The starting design is an antibody Fv that sits against a helix and the following loop near the C-terminus of its target, a GIY-YIG domain-containing protein from the Terrabacteria group. All structures and binding effects described here come from computation, and none has been measured at the bench.

Target sequence: MNDQVRRKELRAQYKQTHPEAGVYRIINHENSKVLLSSSPNLASVRNRLAFAKSTNSPGALDQRLRDDIRRFGIDAFSLEILEVLETKPEMTPAEIRDDLAVLEELWRERQDPLLLY

Starting design: VH: DVQLQESGPSLVKPSQTLSLTCSVTGDSITSGLLSWIRKFPGNRLEYMGYVFYREIHLYNPSLKSRISITRDTSKNQYYLDLNSVTTEDTATYYCANRSLDYWGQGTLVTVSA VL: DIVLTQSPATLSVTPGNSVSLSCRASQSVEKILHWYQQKSHESPRLLIKYASTLMSGIPSRFSGSGSGTDFTLSINSVETEDFGMYFCQQAKSLLRTFGGGTKLEIK

Folding the sequences together gives this model.
């Protein structure tokens, strides 16, 4: 069916051109502490960490990490994507943020609270 | 305070669908996520699953082909449907919030011919 | 599924004495283990979160310890209102599971 093929192509194009939203953590490998958070744009999170590592400047990173970045160095930290939220064209930015907040809380309850930044 | 109350039939025949409602009153549930849990005769507890906004849900794999958890946000009500029940589905059914610190009073459902 | 094994199945105690209830997980749940009390004709009541954090309104005679696979709920100087069922519950996995319970009864 030409319409079914066209719909699959449009869905694939949408996914390629829209940033992935999701829940992630930034892990300090020296002390096993993690920053748990979410973003409507996971690529932006990756880029901010890569930029901080390349410039040795943590300014674009979450303030909660700054003291330990100074103590242990930025190379102690890595990014782990925990879950991608599938978004659709009809979702508003507010709906995406609401769903991310719920997913983040579900992941927070699965983390040792003593190891959270 | 949040209050949770289960309602539905107390007796269901084998092969029928068990349908329960959880009504939420008072302060809203923090995340809008509601869980269903059941307690069998003999005191075994089983987590059945949850639902939250926009179709996100989790079902216990042992129930996945038979269970549906849904909600009506306009009524602040949550629903459990369990298809094709047998006498092994006889249990007290509870609804609870995300962190399982607020539970309904529970409703006993007996599956019997 | 993460299996939680509670022992003993039944624990008989004279009020005033202290007891310990055991919960063992089939694999590490870190500290993501919670304890519930359920008395006859009541809903489960959350006592302890994350192995050792006592919930508001729960008497200080209750305490919890452990991490990984071995966990203990302790009740110092058991009172008559403490008799009932006790369950552990893990939330490390997406699918939450409960232990089989320990019945605390009067000796």
């Amino acid at each position: 069916m030409n319409d079914q093929v066209r719909r699959k192509e449009l869905r694939a194009q949408y996914k390629q051109t829209h940033p992935e939203a999701g829940v992630y953590r930034i892990i300090n490998h020296e002390n096993s502490k993690v920053l748990l958070s979410s973003s409507p744009n996971l690529a932006s999170v990756r880029n901010r960490l890569a930029f901080a590592k390349s410039t040795n400047s943590p300014g674009a990173l979450d303030q909660r990490l700054r003291d330990d970045i100074r103590r242990f160095g930025i190379d102690a930290f890595s990014l782990e994507i925990l879950e991608v939220l599938e978004t659709k064209p009809e979702m508003t930015p507010a709906e995406i943020r609401d769903d991310l907040a719920v997913l983040e809380e579900l992941w927070r309850e699965r983390q040792d609270p003593l190891l959270l930044y | 305070d949040v209050q949770l109350q289960e309602s539905g039939p107390s007796l269901v025949k084998p092969s029928q669908t068990l349908s329960l409602t959880c009504s939420v009153t008072g302060d809203s549930i923090t995340s809008g996520l509601l869980s269903w849990i059941r307690k069998f005769p003999g005191n075994r507890l089983e987590y059945m699953g949850y639902v939250f906004y926009r179709e996100i849900h989790l079902y216990n794999p042992s129930l996945k082909s038979r269970i549906s958890i849904t909600r009506d946000t306009s009524k602040n009500q949550y629903y459990l449907d369990l298809n094709s029940v047998t006498t092994e589905d006889t249990a007290t059914y509870y609804c609870a919030n995300r962190s399982l610190d607020y539970w309904g009073q529970g409703t006993l459902v007996t599956v019997s011919a | 599924d993460i299996v939680l094994t509670q022992s003993p199945a039944t624990l008989s105690v004279t009020p005033g004495n202290s007891v310990s209830l055991s919960c063992r997980a089939s694999q590490s749940v870190e500290k993501i283990l919670h304890w519930y009390q359920q008395k006859s004709h009541e809903s489960p009541r959350l006592l302890i979160k994350y192995a050792s954090t006592l919930m508001s309104g729960i008497p200080s005679r209750f305490s919890g310890s452990g991490s990984g696979t071995d966990f203990t709920l302790s009740i110092n100087s058991v009172e008559t209102e403490d008799f009932g069922m006790y369950f552990c519950q893990q939330a490390k996995s997406l699918l939450r599971t409960f232990g089989g319970g320990t019945k605390l009864e009067i000796k």

Binder residues carry H: or L: for the heavy or light chain, and unprefixed residues belong to the target. Numbering runs sequentially along each chain, following no antibody scheme.

On the helix, H:Leu33, H:Tyr50 and H:Arg98 cover Leu106, while H:Phe52 rests on Val102. Salt bridges flank this hydrophobic patch: H:Arg54 pairs with Asp99, and both H:Arg98 and L:Arg96 pair with Glu109. The light chain also covers the stretch from Arg110 to Pro113. Each variant is built on the best design so far, the template, and compared with it.

What happens when L:p.Tyr50Glu in CDR-L2 is combined with L:p.Arg96Val in CDR-L3? Predicted affinity decreases sharply, and the template stays. The swaps remove an aromatic ring from Pro113 and a salt bridge from Glu109. The variant cannot be placed reliably, so its contacts are unknown. Becoming more negative beside an acidic surface is a plausible cost, though either swap could be responsible.

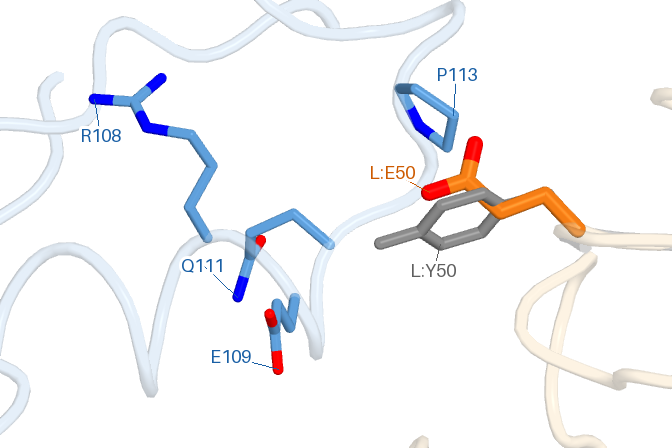
L:p.Tyr50Glu is overlaid on the template's pose near Glu109 and Pro113, with the old side chain gray, the new one orange and target residues blue. These views use one predicted model apiece and draw its polar contacts as dashes; the discussion ignores those that don't recur across predictions.

Does H:p.Ile56Leu, which moves a side-chain branch in CDR-H2, make a difference? Predicted affinity is essentially unchanged, so isoleucine stays. Isoleucine grazes Leu85 and Asp99, whereas leucine leans on Val102. The two hydrophobic isomers seem to serve about equally well here.

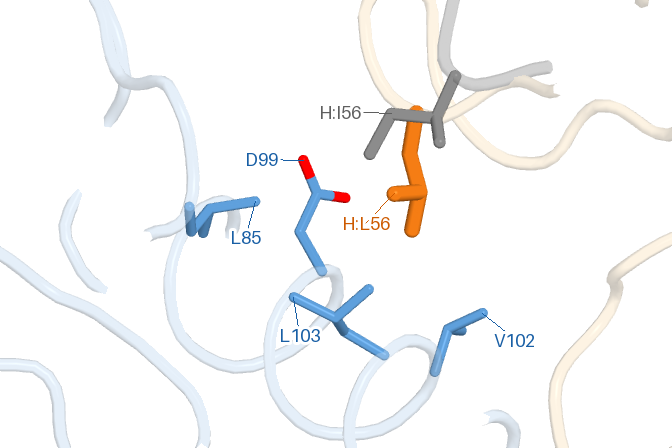
H:p.Ile56Leu is shown with Leu85, Asp99, Val102 and Leu103.

How does the design respond to H:p.Arg54Glu in the same loop? This variant is expected to be a much weaker binder and is dropped. Arginine lies against Glu95 and Asp99, forming a salt bridge with the latter. No dependable pose emerges for glutamate, but it probably turns attraction to this acidic patch into repulsion.

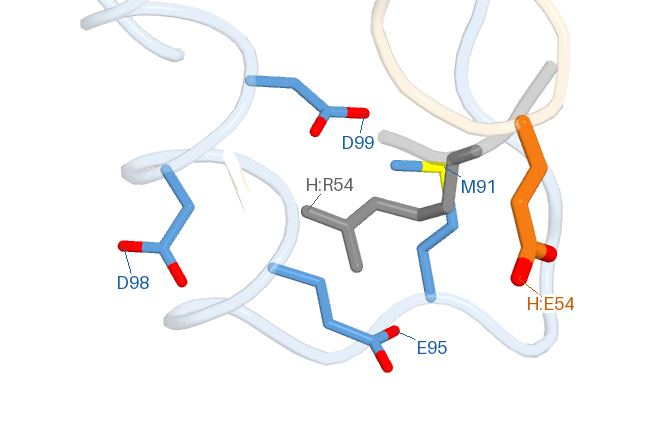
H:p.Arg54Glu is laid onto the template's pose beside Glu95, Asp98 and Asp99.

What follows from H:p.Ser31Leu in CDR-H1 together with L:p.Leu94Trp in CDR-L3? The pair is computed to be strongly unfavorable, and neither swap is kept. In the template, H:Ser31 only brushes Val102 and L:Leu94 rests against Arg110. Both replacements are bulkier and may crowd the interface, although the variant's position is too uncertain to locate any clash.

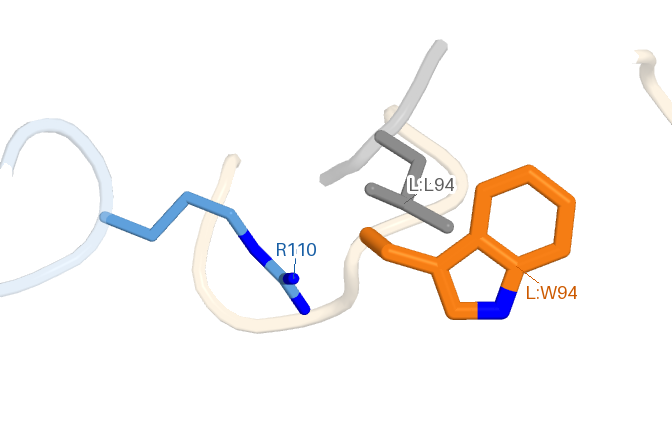
L:p.Leu94Trp is shown next to Arg110.

What does adding a hydroxyl in CDR-H2, through H:p.Phe52Tyr, do? Predicted affinity increases, and this variant becomes the template. Tyrosine keeps phenylalanine's contact with Val102 and also reaches Asp99. A ring with a polar tip plausibly suits this boundary between hydrophobic and charged surface.

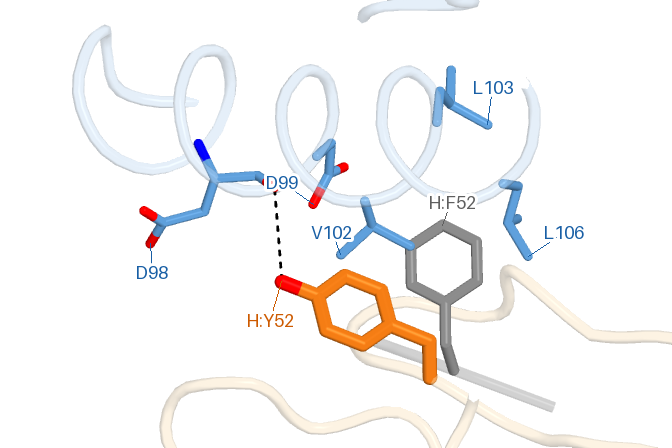
H:p.Phe52Tyr is shown with Asp99, Val102, Leu103 and Leu106.

How does H:p.Tyr52Leu fare alongside L:p.Lys31Asn in CDR-L1? The variant is expected to be a weaker binder and is set aside. H:Leu52 holds Val102 but trades Asp99 for Leu103. L:Asn31 stays against Asp112 and adds a hydrogen bond, while giving up lysine's charge. Elsewhere, L:Leu94 meets Trp107, and L:Lys92 approaches the similarly charged Arg25. That repulsion or the lost ring may outweigh the gains, but the two swaps cannot be judged separately.

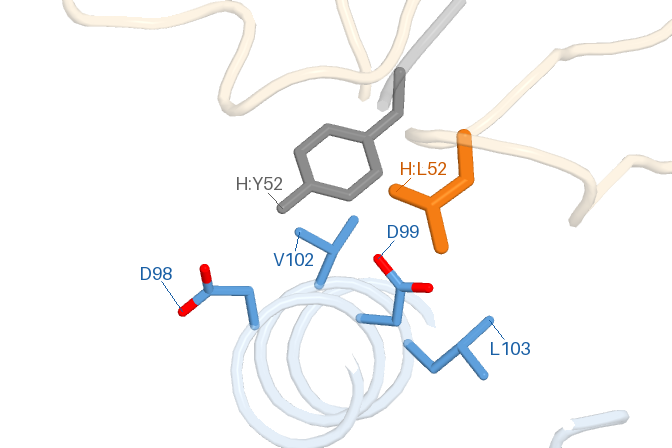
H:p.Tyr52Leu is shown among Asp98, Asp99, Val102 and Leu103.

What is the effect of H:p.Ser99Asp in CDR-H3 with L:p.Tyr50Phe? There is a large decrease in predicted affinity, so the template stands. H:Ser99 lightly touches Glu109, and L:Tyr50 lies on Pro113. With no trustworthy pose for the variant, two explanations remain open: the new aspartate may repel Glu109, or the tyrosine hydroxyl may matter even when the ring is preserved.

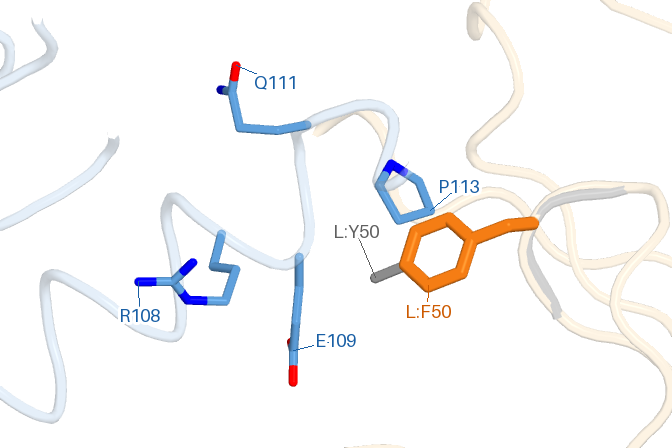
L:p.Tyr50Phe is overlaid on the template's pose near Glu109, Gln111 and Pro113.

Where do L:p.Ile32Asp in CDR-L1 and L:p.Tyr50Val lead? Together they are computed to be highly unfavorable and are discarded. L:Ile32 spans Arg110, Gln111 and Asp112, next to where L:Tyr50 meets Pro113. The variant has no well-defined placement. Aspartate would bring negative charge close to Asp112, and valine offers less surface than a ring, so both could loosen the hold on this loop.

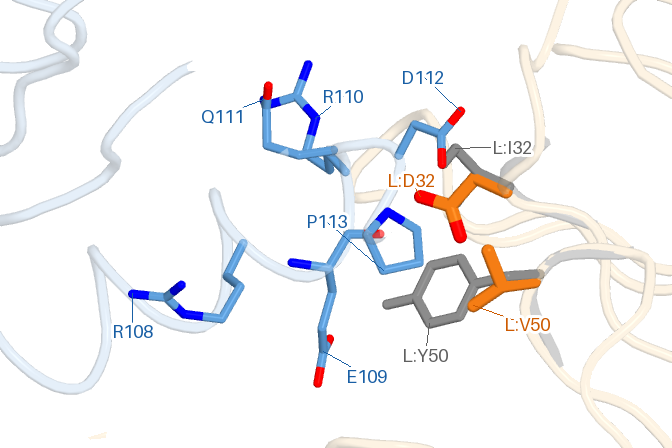
L:p.Ile32Asp and L:p.Tyr50Val are laid onto the template's pose along Arg108 to Pro113.

What comes of L:p.Leu94Ser on its own? The variant is expected to be a stronger binder and takes over as the template. Serine only skims Arg110, where leucine makes fuller contact. The gains appear in the heavy chain, as H:Glu55 forms a salt bridge with Lys88 and H:Ile56 settles onto Val102 and Leu103. Removing bulk at one spot may let the whole Fv seat differently.

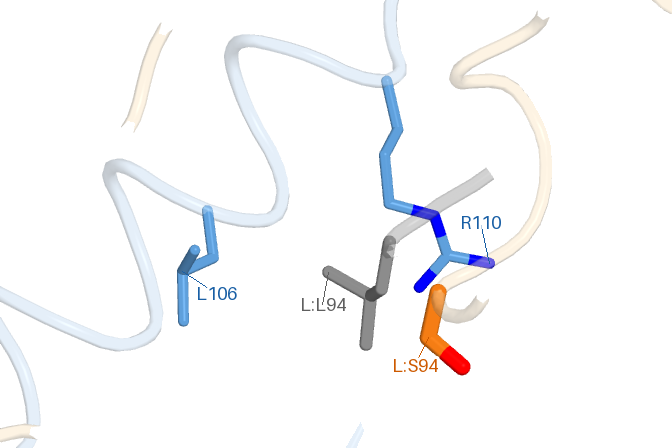
L:p.Leu94Ser is shown with Leu106 and Arg110.

How do H:p.Ser99Gly and, in CDR-L3, L:p.Lys92Arg affect binding? Predicted affinity decreases, and neither is carried forward. In this template H:Ser99 hydrogen-bonds to Glu109, which glycine hardly contacts. L:Arg92 preserves lysine's backbone hydrogen bond to Arg110 but brings its positive charge near that residue's own. The lost bond, the repulsion or both could account for the decline.

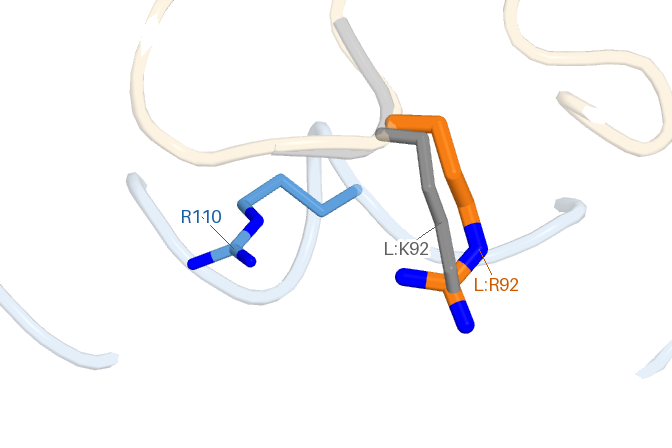
L:p.Lys92Arg is shown beside Arg110.

What about H:p.Tyr50Glu in CDR-H2 paired with H:p.Arg98Leu in CDR-H3? The combination is computed to be unfavorable, leaving the template in place. H:Glu50 retains little of tyrosine's contact with Leu106, and H:Leu98 stays on Leu106 but cannot pair with Glu109. Although H:Tyr52 gains Leu103, H:Glu55 loses Lys88 and H:Ile56 leaves Val102 and Leu103. Poorer cover of the hydrophobic patch and a missing polar partner for Glu109 may both contribute.

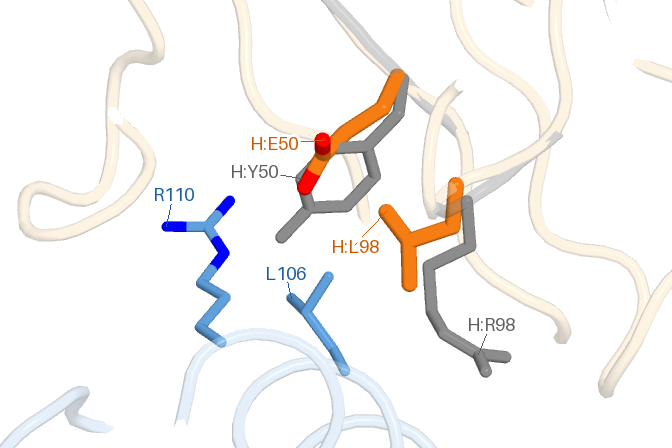
H:p.Arg98Leu and H:p.Tyr50Glu are shown near Leu106 and Arg110, with the template laid onto the variant's pose.

What do the neighboring CDR-L3 swaps L:p.Ala91Gly and L:p.Lys92Leu do? They are computed to be favorable, and both enter the template. The contacts do not explain why: L:Gly91 grazes Glu109 and Arg110 just as alanine does, and L:Leu92 keeps the backbone hydrogen bond to Arg110. Removing a positive charge near that arginine might help, but neither swap is tested alone.

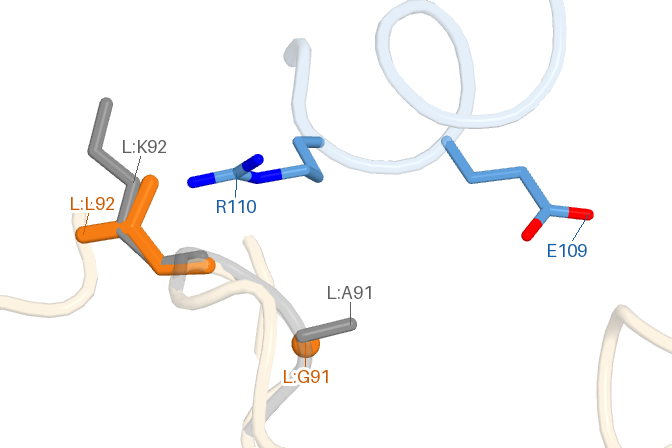
L:p.Ala91Gly and L:p.Lys92Leu are shown with Glu109 and Arg110.

Does removing a side chain with L:p.Ser94Gly matter? The swap is computed to be roughly neutral, and serine is retained. Both residues make only glancing contact with Arg110. This suggests that serine's advantage over leucine comes from its small size, with little owed to its hydroxyl.

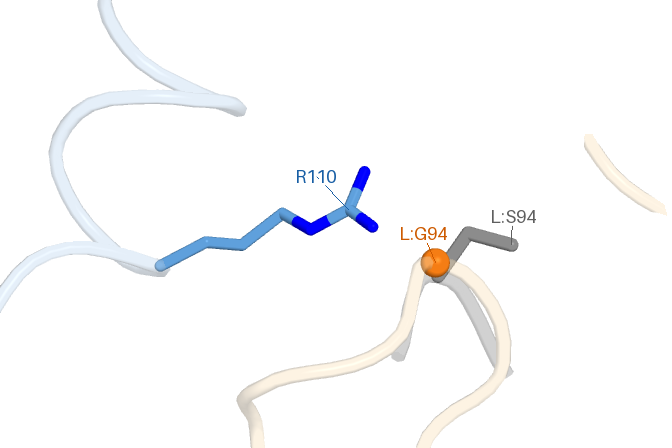
L:p.Ser94Gly is shown near Arg110.

How does a variant carrying L:p.Tyr50Lys and L:p.Ser94Gln compare? It is expected to be a far weaker binder and is not adopted. By now L:Tyr50 both rests on Pro113 and hydrogen-bonds to the backbone of Glu109, a double role that flexible lysine is unlikely to fill. Glutamine also restores bulk where serine just brushes Arg110. Neither explanation can be checked, because the variant's pose is unresolved.

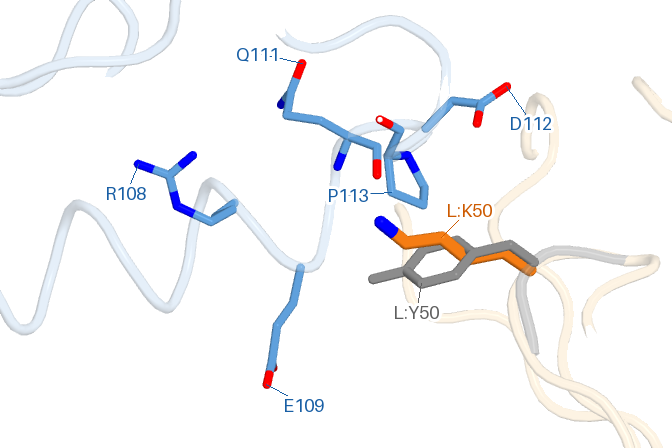
L:p.Tyr50Lys is overlaid on the template's pose beside Glu109, Asp112 and Pro113.

What if H:p.Tyr52Met replaces the ring with a flexible side chain? Predicted affinity holds about level, so tyrosine stays. In the current template it lies on Val102, while methionine reaches Asp99 and Leu103 as well. H:Leu33 and H:Tyr53 also gain Val102, and H:Arg98 gains Glu105. The wider contact brings no clear benefit, perhaps because ordering a flexible side chain has its own cost.

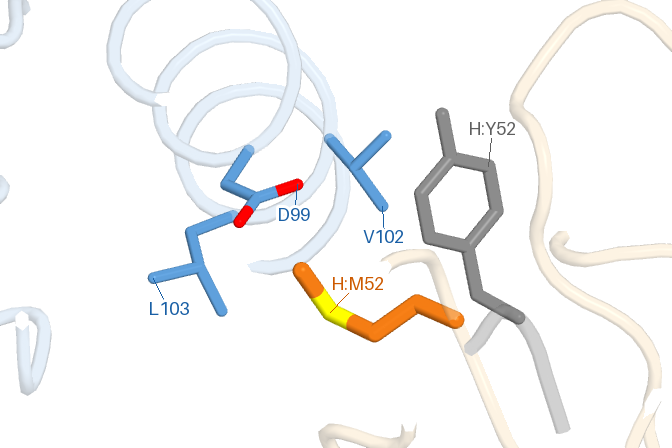
H:p.Tyr52Met is shown with Asp99, Val102 and Leu103.

What results from introducing two glutamates, L:p.Ile32Glu and L:p.Leu92Glu? Predicted affinity decreases steeply, and the template is unchanged. L:Ile32 covers Arg110 through Asp112, and L:Leu92 has its backbone hydrogen bond to Arg110. No reliable pose shows what replaces these contacts. Although Arg110 is positive, Glu109 and Asp112 lie close by, so the neighborhood may repel added acids.

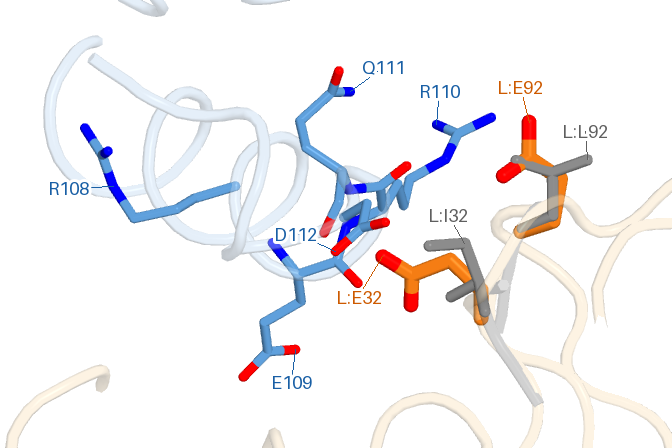
L:p.Ile32Glu and L:p.Leu92Glu are laid onto the template's pose along Arg108 to Asp112.

How do H:p.Tyr53Ser and H:p.Glu55Arg in CDR-H2 play out? Predicted affinity increases, making this the new template. H:Tyr53 has no consistent target contact, and serine only grazes Asp99. H:Arg55 exchanges glutamate's salt bridge to Lys88 for one to Asp99, and also lies against Leu85 and Met91. Arginine's long stem and positive tip appear well matched to this mixed surface, though the serine may share the credit.

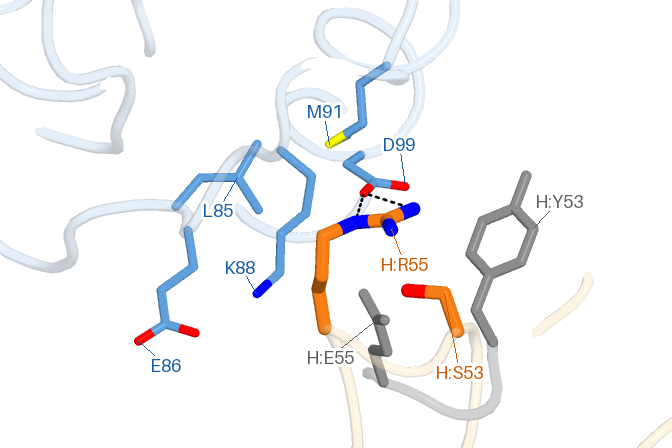
H:p.Glu55Arg and H:p.Tyr53Ser are shown with Leu85, Lys88, Met91 and Asp99.

What does H:p.Arg98Ser do in CDR-H3? The variant is expected to bind about as well as the template, which keeps its arginine. Serine replaces the salt bridge to Glu109 with a hydrogen bond and gives up the packing against Leu106 and Glu109, while H:Arg55 slips off Leu85. A neutral polar partner for Glu109 therefore seems sufficient at this position.

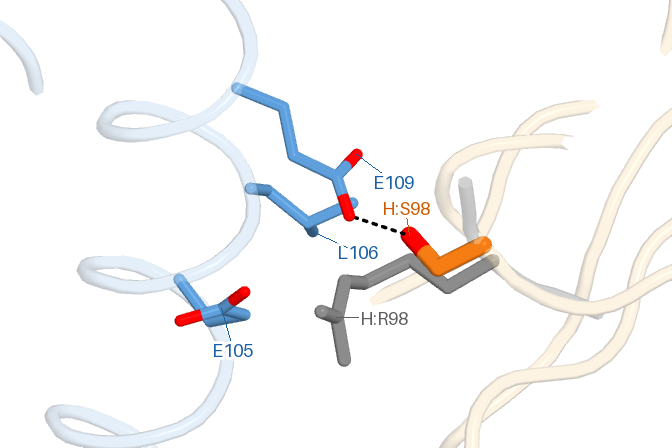
H:p.Arg98Ser is shown with Glu105, Leu106 and Glu109.

The best design overall carries H:p.Phe52Tyr, H:p.Tyr53Ser, H:p.Glu55Arg, L:p.Ala91Gly, L:p.Lys92Leu and L:p.Leu94Ser. It is expected to be a much stronger binder than the starting design, and its interface is modelled with confidence.

Final design: VH: DVQLQESGPSLVKPSQTLSLTCSVTGDSITSGLLSWIRKFPGNRLEYMGYVYSRRIHLYNPSLKSRISITRDTSKNQYYLDLNSVTTEDTATYYCANRSLDYWGQGTLVTVSA VL: DIVLTQSPATLSVTPGNSVSLSCRASQSVEKILHWYQQKSHESPRLLIKYASTLMSGIPSRFSGSGSGTDFTLSINSVETEDFGMYFCQQGLSSLRTFGGGTKLEIK

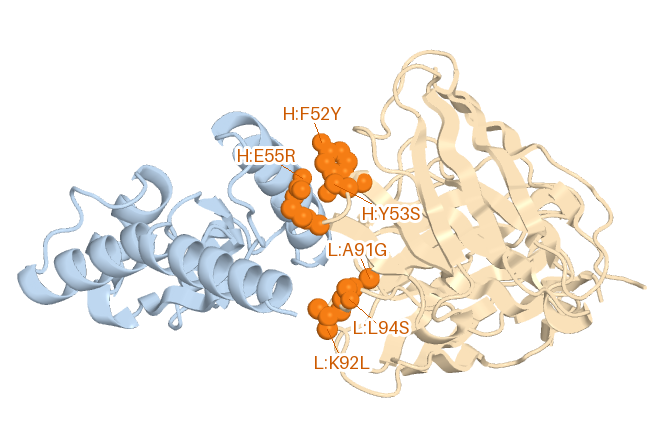
The whole final complex is shown with the target pale blue, the binder pale orange and side chains that differ from the start as orange spheres.

Against this target, the predictions favor hydrophobic cover for Val102, Leu103 and Leu106, supplied by H:Leu33, H:Tyr50, H:Tyr52 and H:Ile56. Tyrosine is preferred to phenylalanine at H:52, and methionine does about as well as tyrosine. Around that patch they favor positive or hydrogen-bonding partners for the target's acids: H:Arg55 for Asp99, and L:Arg96 plus arginine or serine at H:98 for Glu109.

Where the helix gives way to the loop, they favor keeping hydrophobic L:Ile32 along Arg110 to Asp112 and aromatic L:Tyr50 on Pro113, though swaps at these positions are only tried in pairs. Near Arg110, they favor a small residue at L:94, and L:Gly91 together with an uncharged L:Leu92 that preserves the backbone hydrogen bond.

The main thing to avoid is added negative charge facing this acidic surface, shown most directly at H:54. Bulk at L:94 also appears costly, as may stripping Glu109 of a polar partner.